The target is deoxycytidylate deaminase from Bilateria.

Target sequence: MSEKQISGTSPAGDGGRVRSETACQKREGYLEWPDYFMAVAVLTAQRSKDPNTQVGACIVNPENKIVGIGYNGMPIGCSDDVMPWGKTASNELDTKYPYVCHAELNAFVNKNSADVKGCRIYVTLFPCNECAKLIIQAGIKEVIFVSDKNHDKSEVKAAKRLFDLTGITYTRFTPKRRQLVVDFD

Starting minibinder sequence: GRSFAELLADPDVRPTLSITYEPNNDDDDPDDPNDLRAVIRVTLRNRAGRVLMEVPFNAEVLDQFAAAYRQ

In silico complex, binder last:
Amino acid sequence: MSEKQISGTSPAGDGGRVRSETACQKREGYLEWPDYFMAVAVLTAQRSKDPNTQVGACIVNPENKIVGIGYNGMPIGCSDDVMPWGKTASNELDTKYPYVCHAELNAFVNKNSADVKGCRIYVTLFPCNECAKLIIQAGIKEVIFVSDKNHDKSEVKAAKRLFDLTGITYTRFTPKRRQLVVDFD
Amino acid sequence: GRSFAELLADPDVRPTLSITYEPNNDDDDPDDPNDLRAVIRVTLRNRAGRVLMEVPFNAEVLDQFAAAYRQ
Repeated sequence: MSEKQISGTSPAGDGGRVRSETACQKREGYLEWPDYFMAVAVLTAQRSKDPNTQVGACIVNPENKIVGIGYNGMPIGCSDDVMPWGKTASNELDTKYPYVCHAELNAFVNKNSADVKGCRIYVTLFPCNECAKLIIQAGIKEVIFVSDKNHDKSEVKAAKRLFDLTGITYTRFTPKRRQLVVDFD
Repeated sequence: GRSFAELLADPDVRPTLSITYEPNNDDDDPDDPNDLRAVIRVTLRNRAGRVLMEVPFNAEVLDQFAAAYRQ
């Protein structure tokens, strides 16, 4: 249970010395859970070696524990130096699309929990239809997303239809802080 | 000018990392001001606060940070 005591005693002193009441108050400006979990997904995306699109995902249980994180990348055993990363090529097999694993898939398969039923997932980009199917079958109940830039693509329209039919909520991330800054000095 | 690695090694250079949620500039959907993108930047400043360099945060920048602070 949090303690909400303002501790303020002052040595009374000639000259008007005043005791500080803020010494025992909790810190202001801490990251609230949604901003924290989305920042984890955003930072996780920076592990991606995709030169065009870096996506991150963070799965959180109802007790606010992170149970899995992931970023888009090639499957285990597929060298990043060998696999194609291009978005277009004369042969579809020379693009990334047949091979790349999405952040949501990787967050799910790398989970440190027996399952993710009842969890919510923070993603930097709205899921495609294949990841929507994964989210549904895994028992995830809520999707929080930053970017919906692909909303006109049939894969995302299908994802939203699947979520609507199954009762999975998808909510645009509304940051309490538009900018988070970490100083290293 | 000096490179990112040279500046990061300079003890008078102050690095900051920021995550900024900015409007997504989608030319096909100008009426959605709430569509955001997350942008991570590293900004290097001198002690007076003047920006010397600002770069996007990526795996290469992360590796340079790790190298600079593991020494």

All structures and binding effects here are model predictions, and experiments might show something different.

## Y21E

The takeaway for Y21E was that predicted binding deteriorated sharply. In the binder's first strand, Tyr21 had nestled among the target's Met38, Val42, Val146, Phe173, Pro175 and Arg178. The mutant could not be placed reliably on the target, probably because a charged glutamate is costly to bury in such a nonpolar pocket. The starting design was retained.

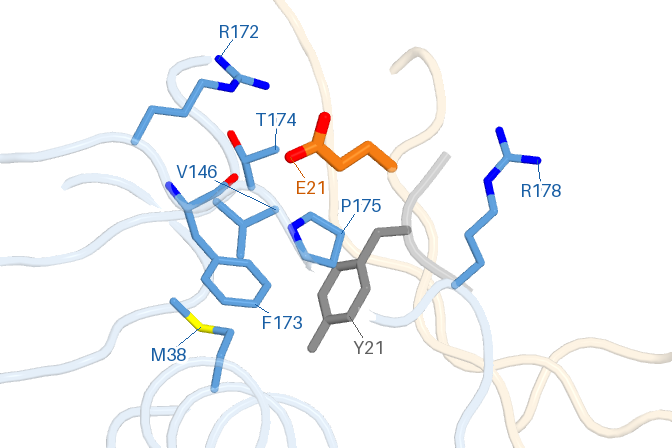
Y21E near the target's Met38, Val146, Phe173 and Pro175, with the old side chain in gray, the new one in orange and target residues in blue. The close-ups each come from a single predicted structure, whose polar contacts are dashed; only those that persist from model to model count as bonds in the text.

## I40V

Against the target, I40V made for a better predicted binder. Ile40, in the binder's second strand, had touched Val42, Leu43 and Gln46 on a target helix. Valine reached only Gln46, while the binder's Ile19 picked up Leu43. Trimming the side chain may have let the neighboring strand settle against the helix. This mutant became the best design so far.

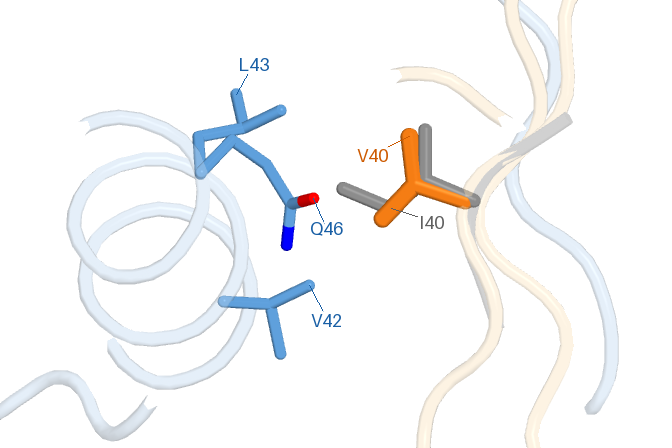
I40V beside the target's Val42, Leu43 and Gln46.

## I19L

The binder bearing I19L was predicted to stick about as well as the best design so far. Like isoleucine, leucine at this first-strand position lay against the target's Ala39, Val42 and Leu180 and kept the backbone hydrogen bond to Leu180. Contact with the target's Leu43 disappeared, while the binder's Asp35 gained a hydrogen bond to the target's Ser147. Either hydrophobic shape seemed to fit, and Ile19 stayed.

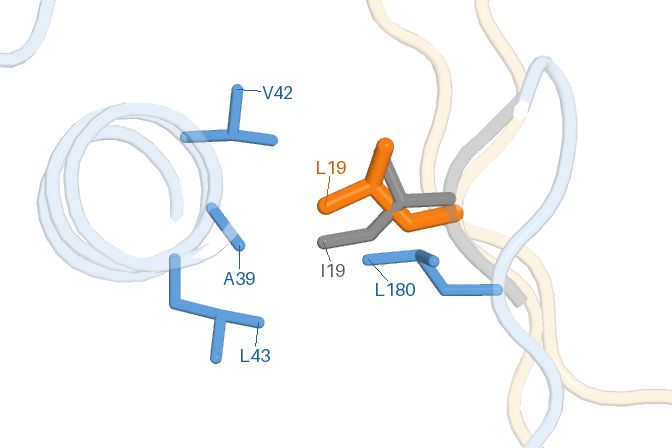
I19L among the target's Ala39, Val42, Leu43 and Leu180.

## T16S+F57G

With T16S+F57G, predicted binding improved. In the first strand, serine kept threonine's contact with the target's Asp183 but gave up Val181. The binder's loop residue Phe57 had leaned on the target's Gln46, which glycine hardly reached.

The binder's second helix now engaged: Ala59 formed a backbone hydrogen bond with that glutamine, Leu62 rested against it, and Asp63 made a salt bridge to the target's Arg47. Meanwhile, the binder's Leu17 lost touch with the target's Phe184. Removing the ring plausibly made room for the helix, although neither change was tested alone. Both were carried forward.

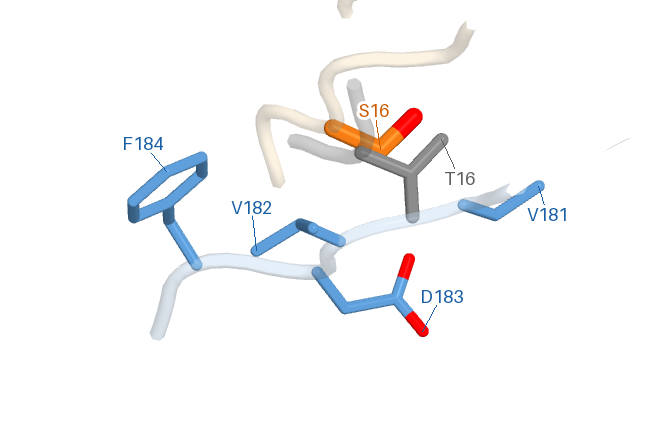
T16S alongside the target's Val181, Val182, Asp183 and Phe184.

## Y21F

Y21F made for an essentially unchanged binder in the predictions. Phenylalanine filled the same target pocket as tyrosine and preserved the backbone hydrogen bond to the target's Arg178, though it no longer packed against that residue. Set beside Y21E, this suggested that the ring mattered more than the hydroxyl. Tyr21 was kept.

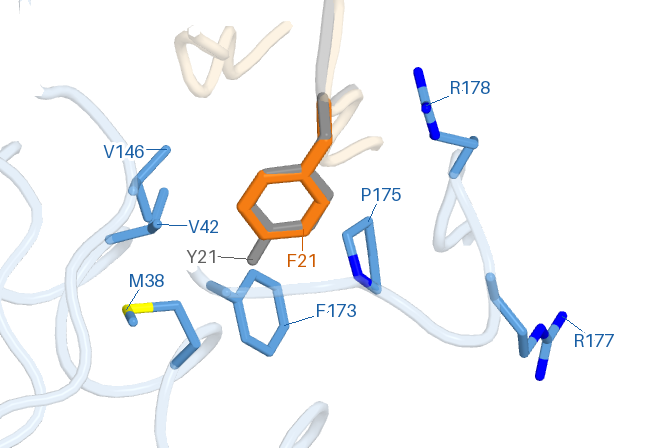
Y21F amid the target's Met38, Val42, Val146, Phe173 and Pro175.

## G57A

The G57A mutant was expected to hold the target about as well as the best design so far. Like glycine, alanine in this binder loop only grazed the target's Gln46. There was apparently room for a methyl group but nothing to gain from it, so Gly57 remained.

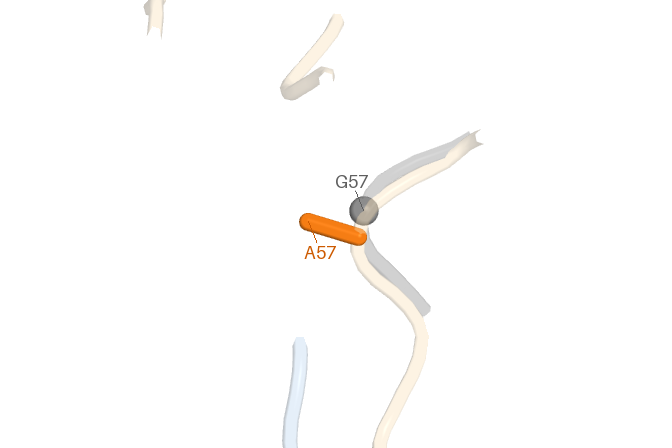
G57A, with no target residue near enough to be drawn.

## F65L

For F65L, the result was improved predicted binding. Both phenylalanine and leucine at this position in the second helix met the target's Phe184, but with leucine the binder's Leu17 regained its own contact with that ring. A smaller, more flexible hydrophobic side chain may have let helix and strand share it more comfortably. The change was adopted.

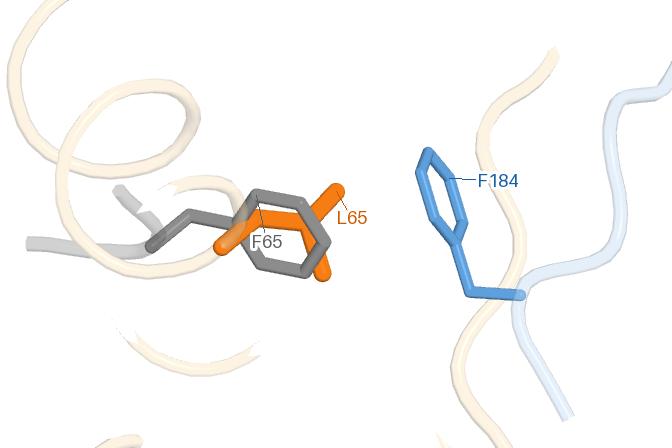
F65L next to the target's Phe184.

## N24G

Against the target, N24G yielded a binder of similar computed strength. The binder's loop residue Asn24 had hydrogen-bonded to the target's Ser147, whereas glycine made no lasting contact. Such a bond may be worth little when water can satisfy the same groups. Asn24 was left in place.

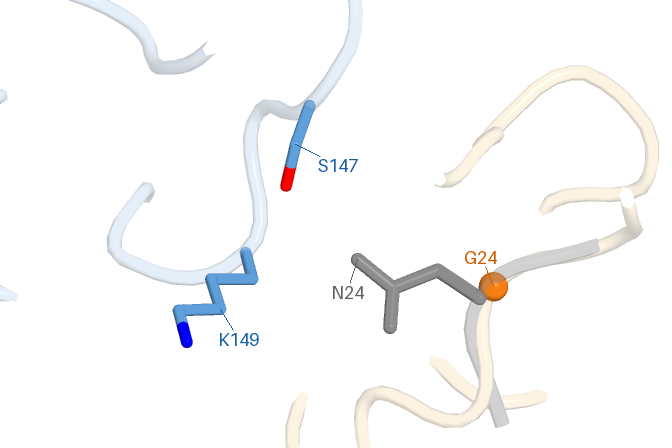
N24G near the target's Ser147 and Lys149.

## Y21A+D27H

The binder bearing Y21A+D27H was predicted to stick far worse than the best design so far. Its Tyr21 had occupied the target's hydrophobic pocket, while its loop residue Asp27 had no stable partner on the target. No trustworthy bound arrangement emerged for the mutant. Loss of the ring was the likelier cause, in keeping with Y21E and Y21F, but a contribution from histidine could not be excluded. Both changes were dropped.

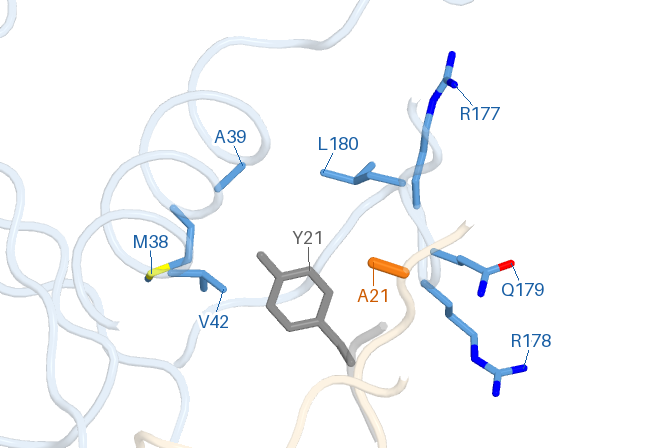
Y21A, overlaid on the earlier design's pose, near the target's Met38, Ala39, Val42 and Arg178.

## D26W

The takeaway for D26W was that predicted binding held steady. The binder's Asp26 had made no persistent contact from its loop, and tryptophan reached the target's Lys149. An aromatic ring can lie along lysine's hydrocarbon stem, but here the added contact brought no evident benefit. The change was not kept.

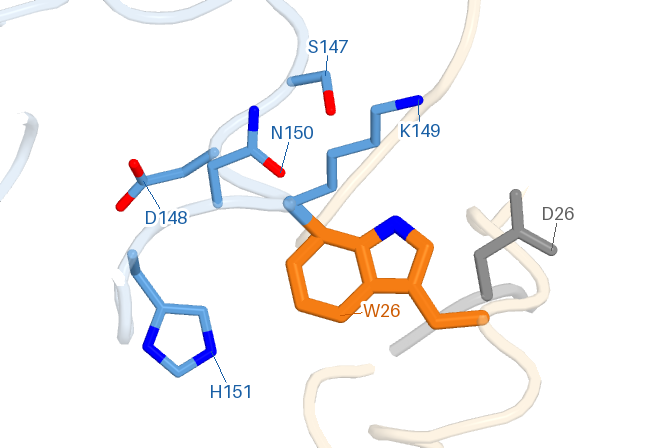
D26W beside the target's Asp148, Lys149 and His151.

## D26H+D29T

D26H+D29T made for much the same binder in the model. Histidine at position 26 gained contact with the target's Lys149, while threonine, further along the binder loop, lost the contact that Asp29 had made with the target's His151. The effects may have cancelled, or both may have been small. Neither change was carried forward.

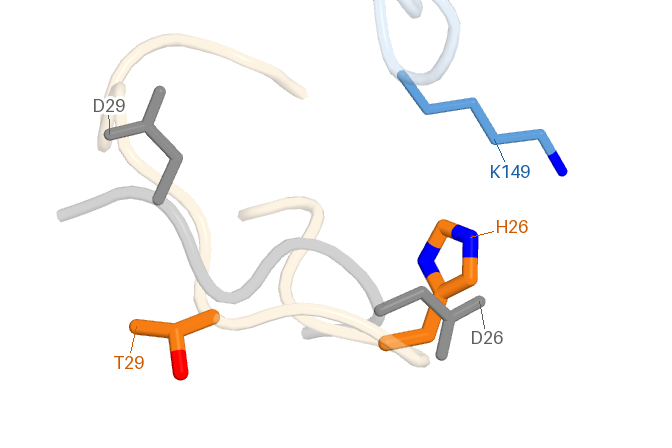
D26H+D29T near the target's Lys149, with the old binder overlaid on the new pose.

## S16R+D35Q

With S16R+D35Q, the binder was expected to stick about as well as the best design so far. In the first strand, Ser16 had simply touched the target's Asp183; arginine formed a salt bridge with it and also reached Val181. In the binder's loop, glutamine traded Asp35's salt bridge to the target's Arg172 for a hydrogen bond, and still hydrogen-bonded to the target's Asp148.

Elsewhere, the binder's Leu17 and Asn24 lost their respective contacts with the target's Phe184 and Ser147. Gains and losses may have balanced, and the pair was set aside.

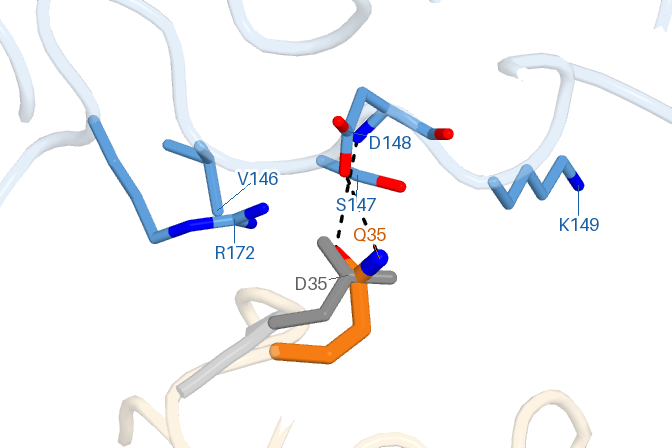
D35Q near the target's Ser147, Asp148 and Arg172.

## R37F

Computed binding held steady with R37F. Arginine and phenylalanine alike only brushed the target's Val146 from the binder's second strand. A hydrophobic ring generally helps when it can be buried, and this position seemed too peripheral for that. Arg37 stayed.

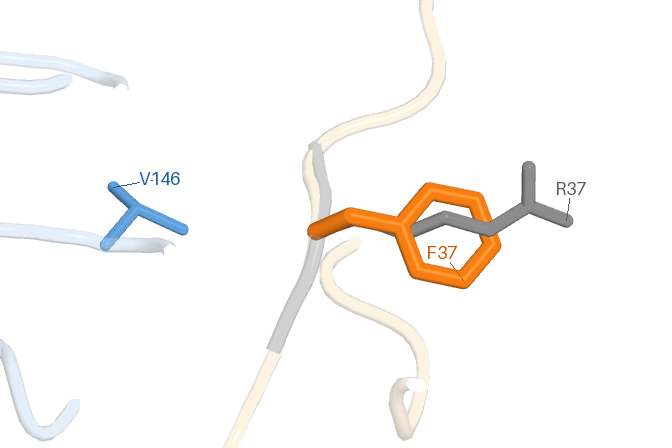
R37F near the target's Val146.

## D29A+Y69L

Against the target, D29A+Y69L made for a better predicted binder. The binder's Asp29 had rested on the target's His151, whereas alanine only skimmed it and Lys149. The binder's Pro30 took up the histidine contact, and its Asp35 gained packing against the target's Arg172. In the second helix, Leu69 met the target's Phe184, as tyrosine had.

The loop may have seated better, or leucine may have suited the target's ring, as at position 65. The two effects could not be separated, and both changes were adopted.

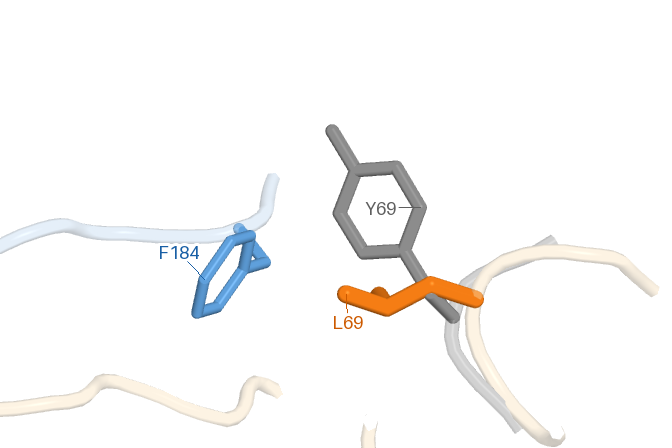
Y69L beside the target's Phe184.

## D28E

The binder bearing D28E was predicted to stick about as well as the best design so far. Glutamate preserved this loop position's backbone hydrogen bond to the target's His151 and added a salt bridge to Lys153. The cost of shedding water and ordering flexible side chains may have offset the attraction. Asp28 was retained.

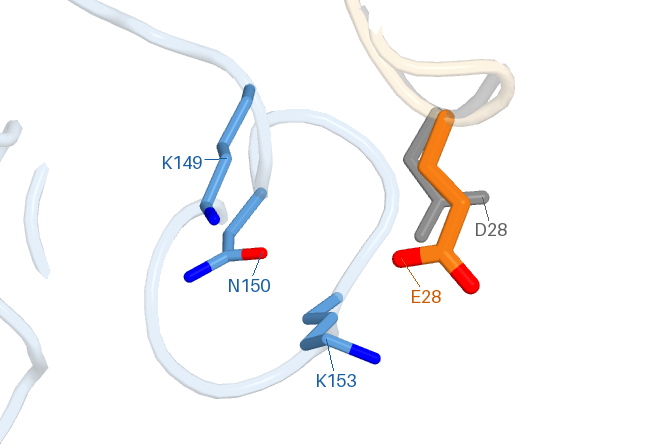
D28E near the target's Lys149, Asn150 and Lys153.

## P15A

For P15A, the upshot was that modelled binding held steady. Alanine in the binder's first strand lost proline's packing against the target's Phe184 but kept the backbone hydrogen bond to it. The position therefore seemed to contribute mainly through its backbone. Pro15 remained.

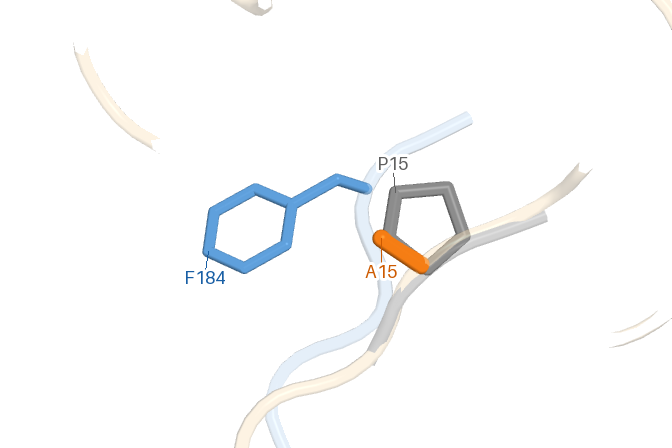
P15A next to the target's Phe184.

## T20Q+G57L

T20Q+G57L made for a far worse predicted binder. In the first strand, Thr20 had hydrogen-bonded to the target's Gln179, which the new glutamine merely lay against. Leucine in the binder's loop pressed on the target's Gln46, and the binder's Leu62 lost its contact there.

Bulk at position 57 may have obstructed the second helix, consistent with the earlier gain when phenylalanine was removed and the tolerance of alanine. The lost hydrogen bond could also have mattered. Neither change was kept.

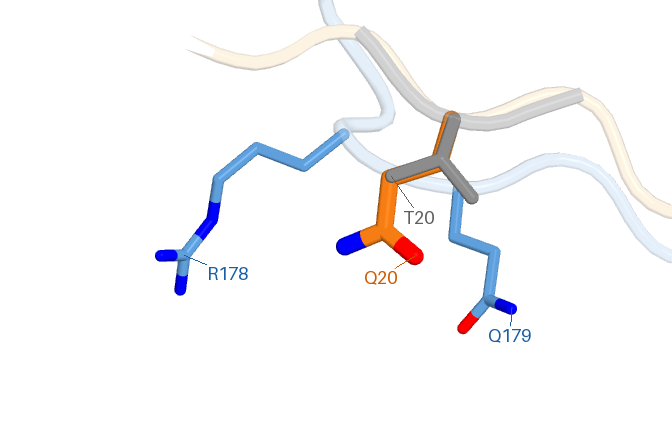
T20Q beside the target's Arg178 and Gln179.

## The best design overall

The top-ranked design combined T16S+D29A+I40V+F57G+F65L+Y69L. It was predicted to bind far better than the starting design, with a confidently modelled interface.

Final sequence: GRSFAELLADPDVRPSLSITYEPNNDDDAPDDPNDLRAVVRVTLRNRAGRVLMEVPGNAEVLDQLAAALRQ

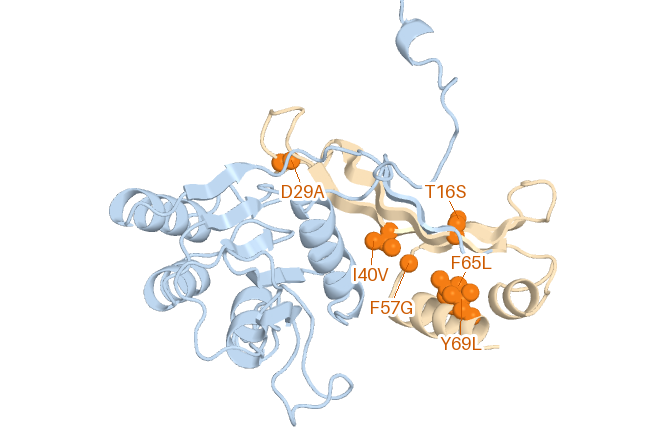
The whole final complex, with the target in pale blue, the binder in pale orange and the side chains that differ from the start as orange spheres.

## What this target wants from a binder

The predictions favored a first strand whose backbone, at positions 15, 17, 19 and 21, paired with the target's Phe184, Val182, Leu180 and Arg178. Its clearest need was an aromatic ring at position 21, either tyrosine or phenylalanine. Isoleucine or leucine suited position 19, and threonine at 20 supplied a hydrogen bond.

Around that strand, the predictions favored modest size: valine at binder position 40, glycine or alanine at 57, and leucine at 65 and possibly 69 against the target's Phe184. In this arrangement, the binder's Ala59, Leu62 and Asp63 engaged the target's Gln46 and Arg47.

Extra loop contacts with the target's Lys149 or Lys153 brought no predicted gain. The changes to avoid were removing the ring at binder position 21 and combining a bulky residue at 57 with the loss of Thr20.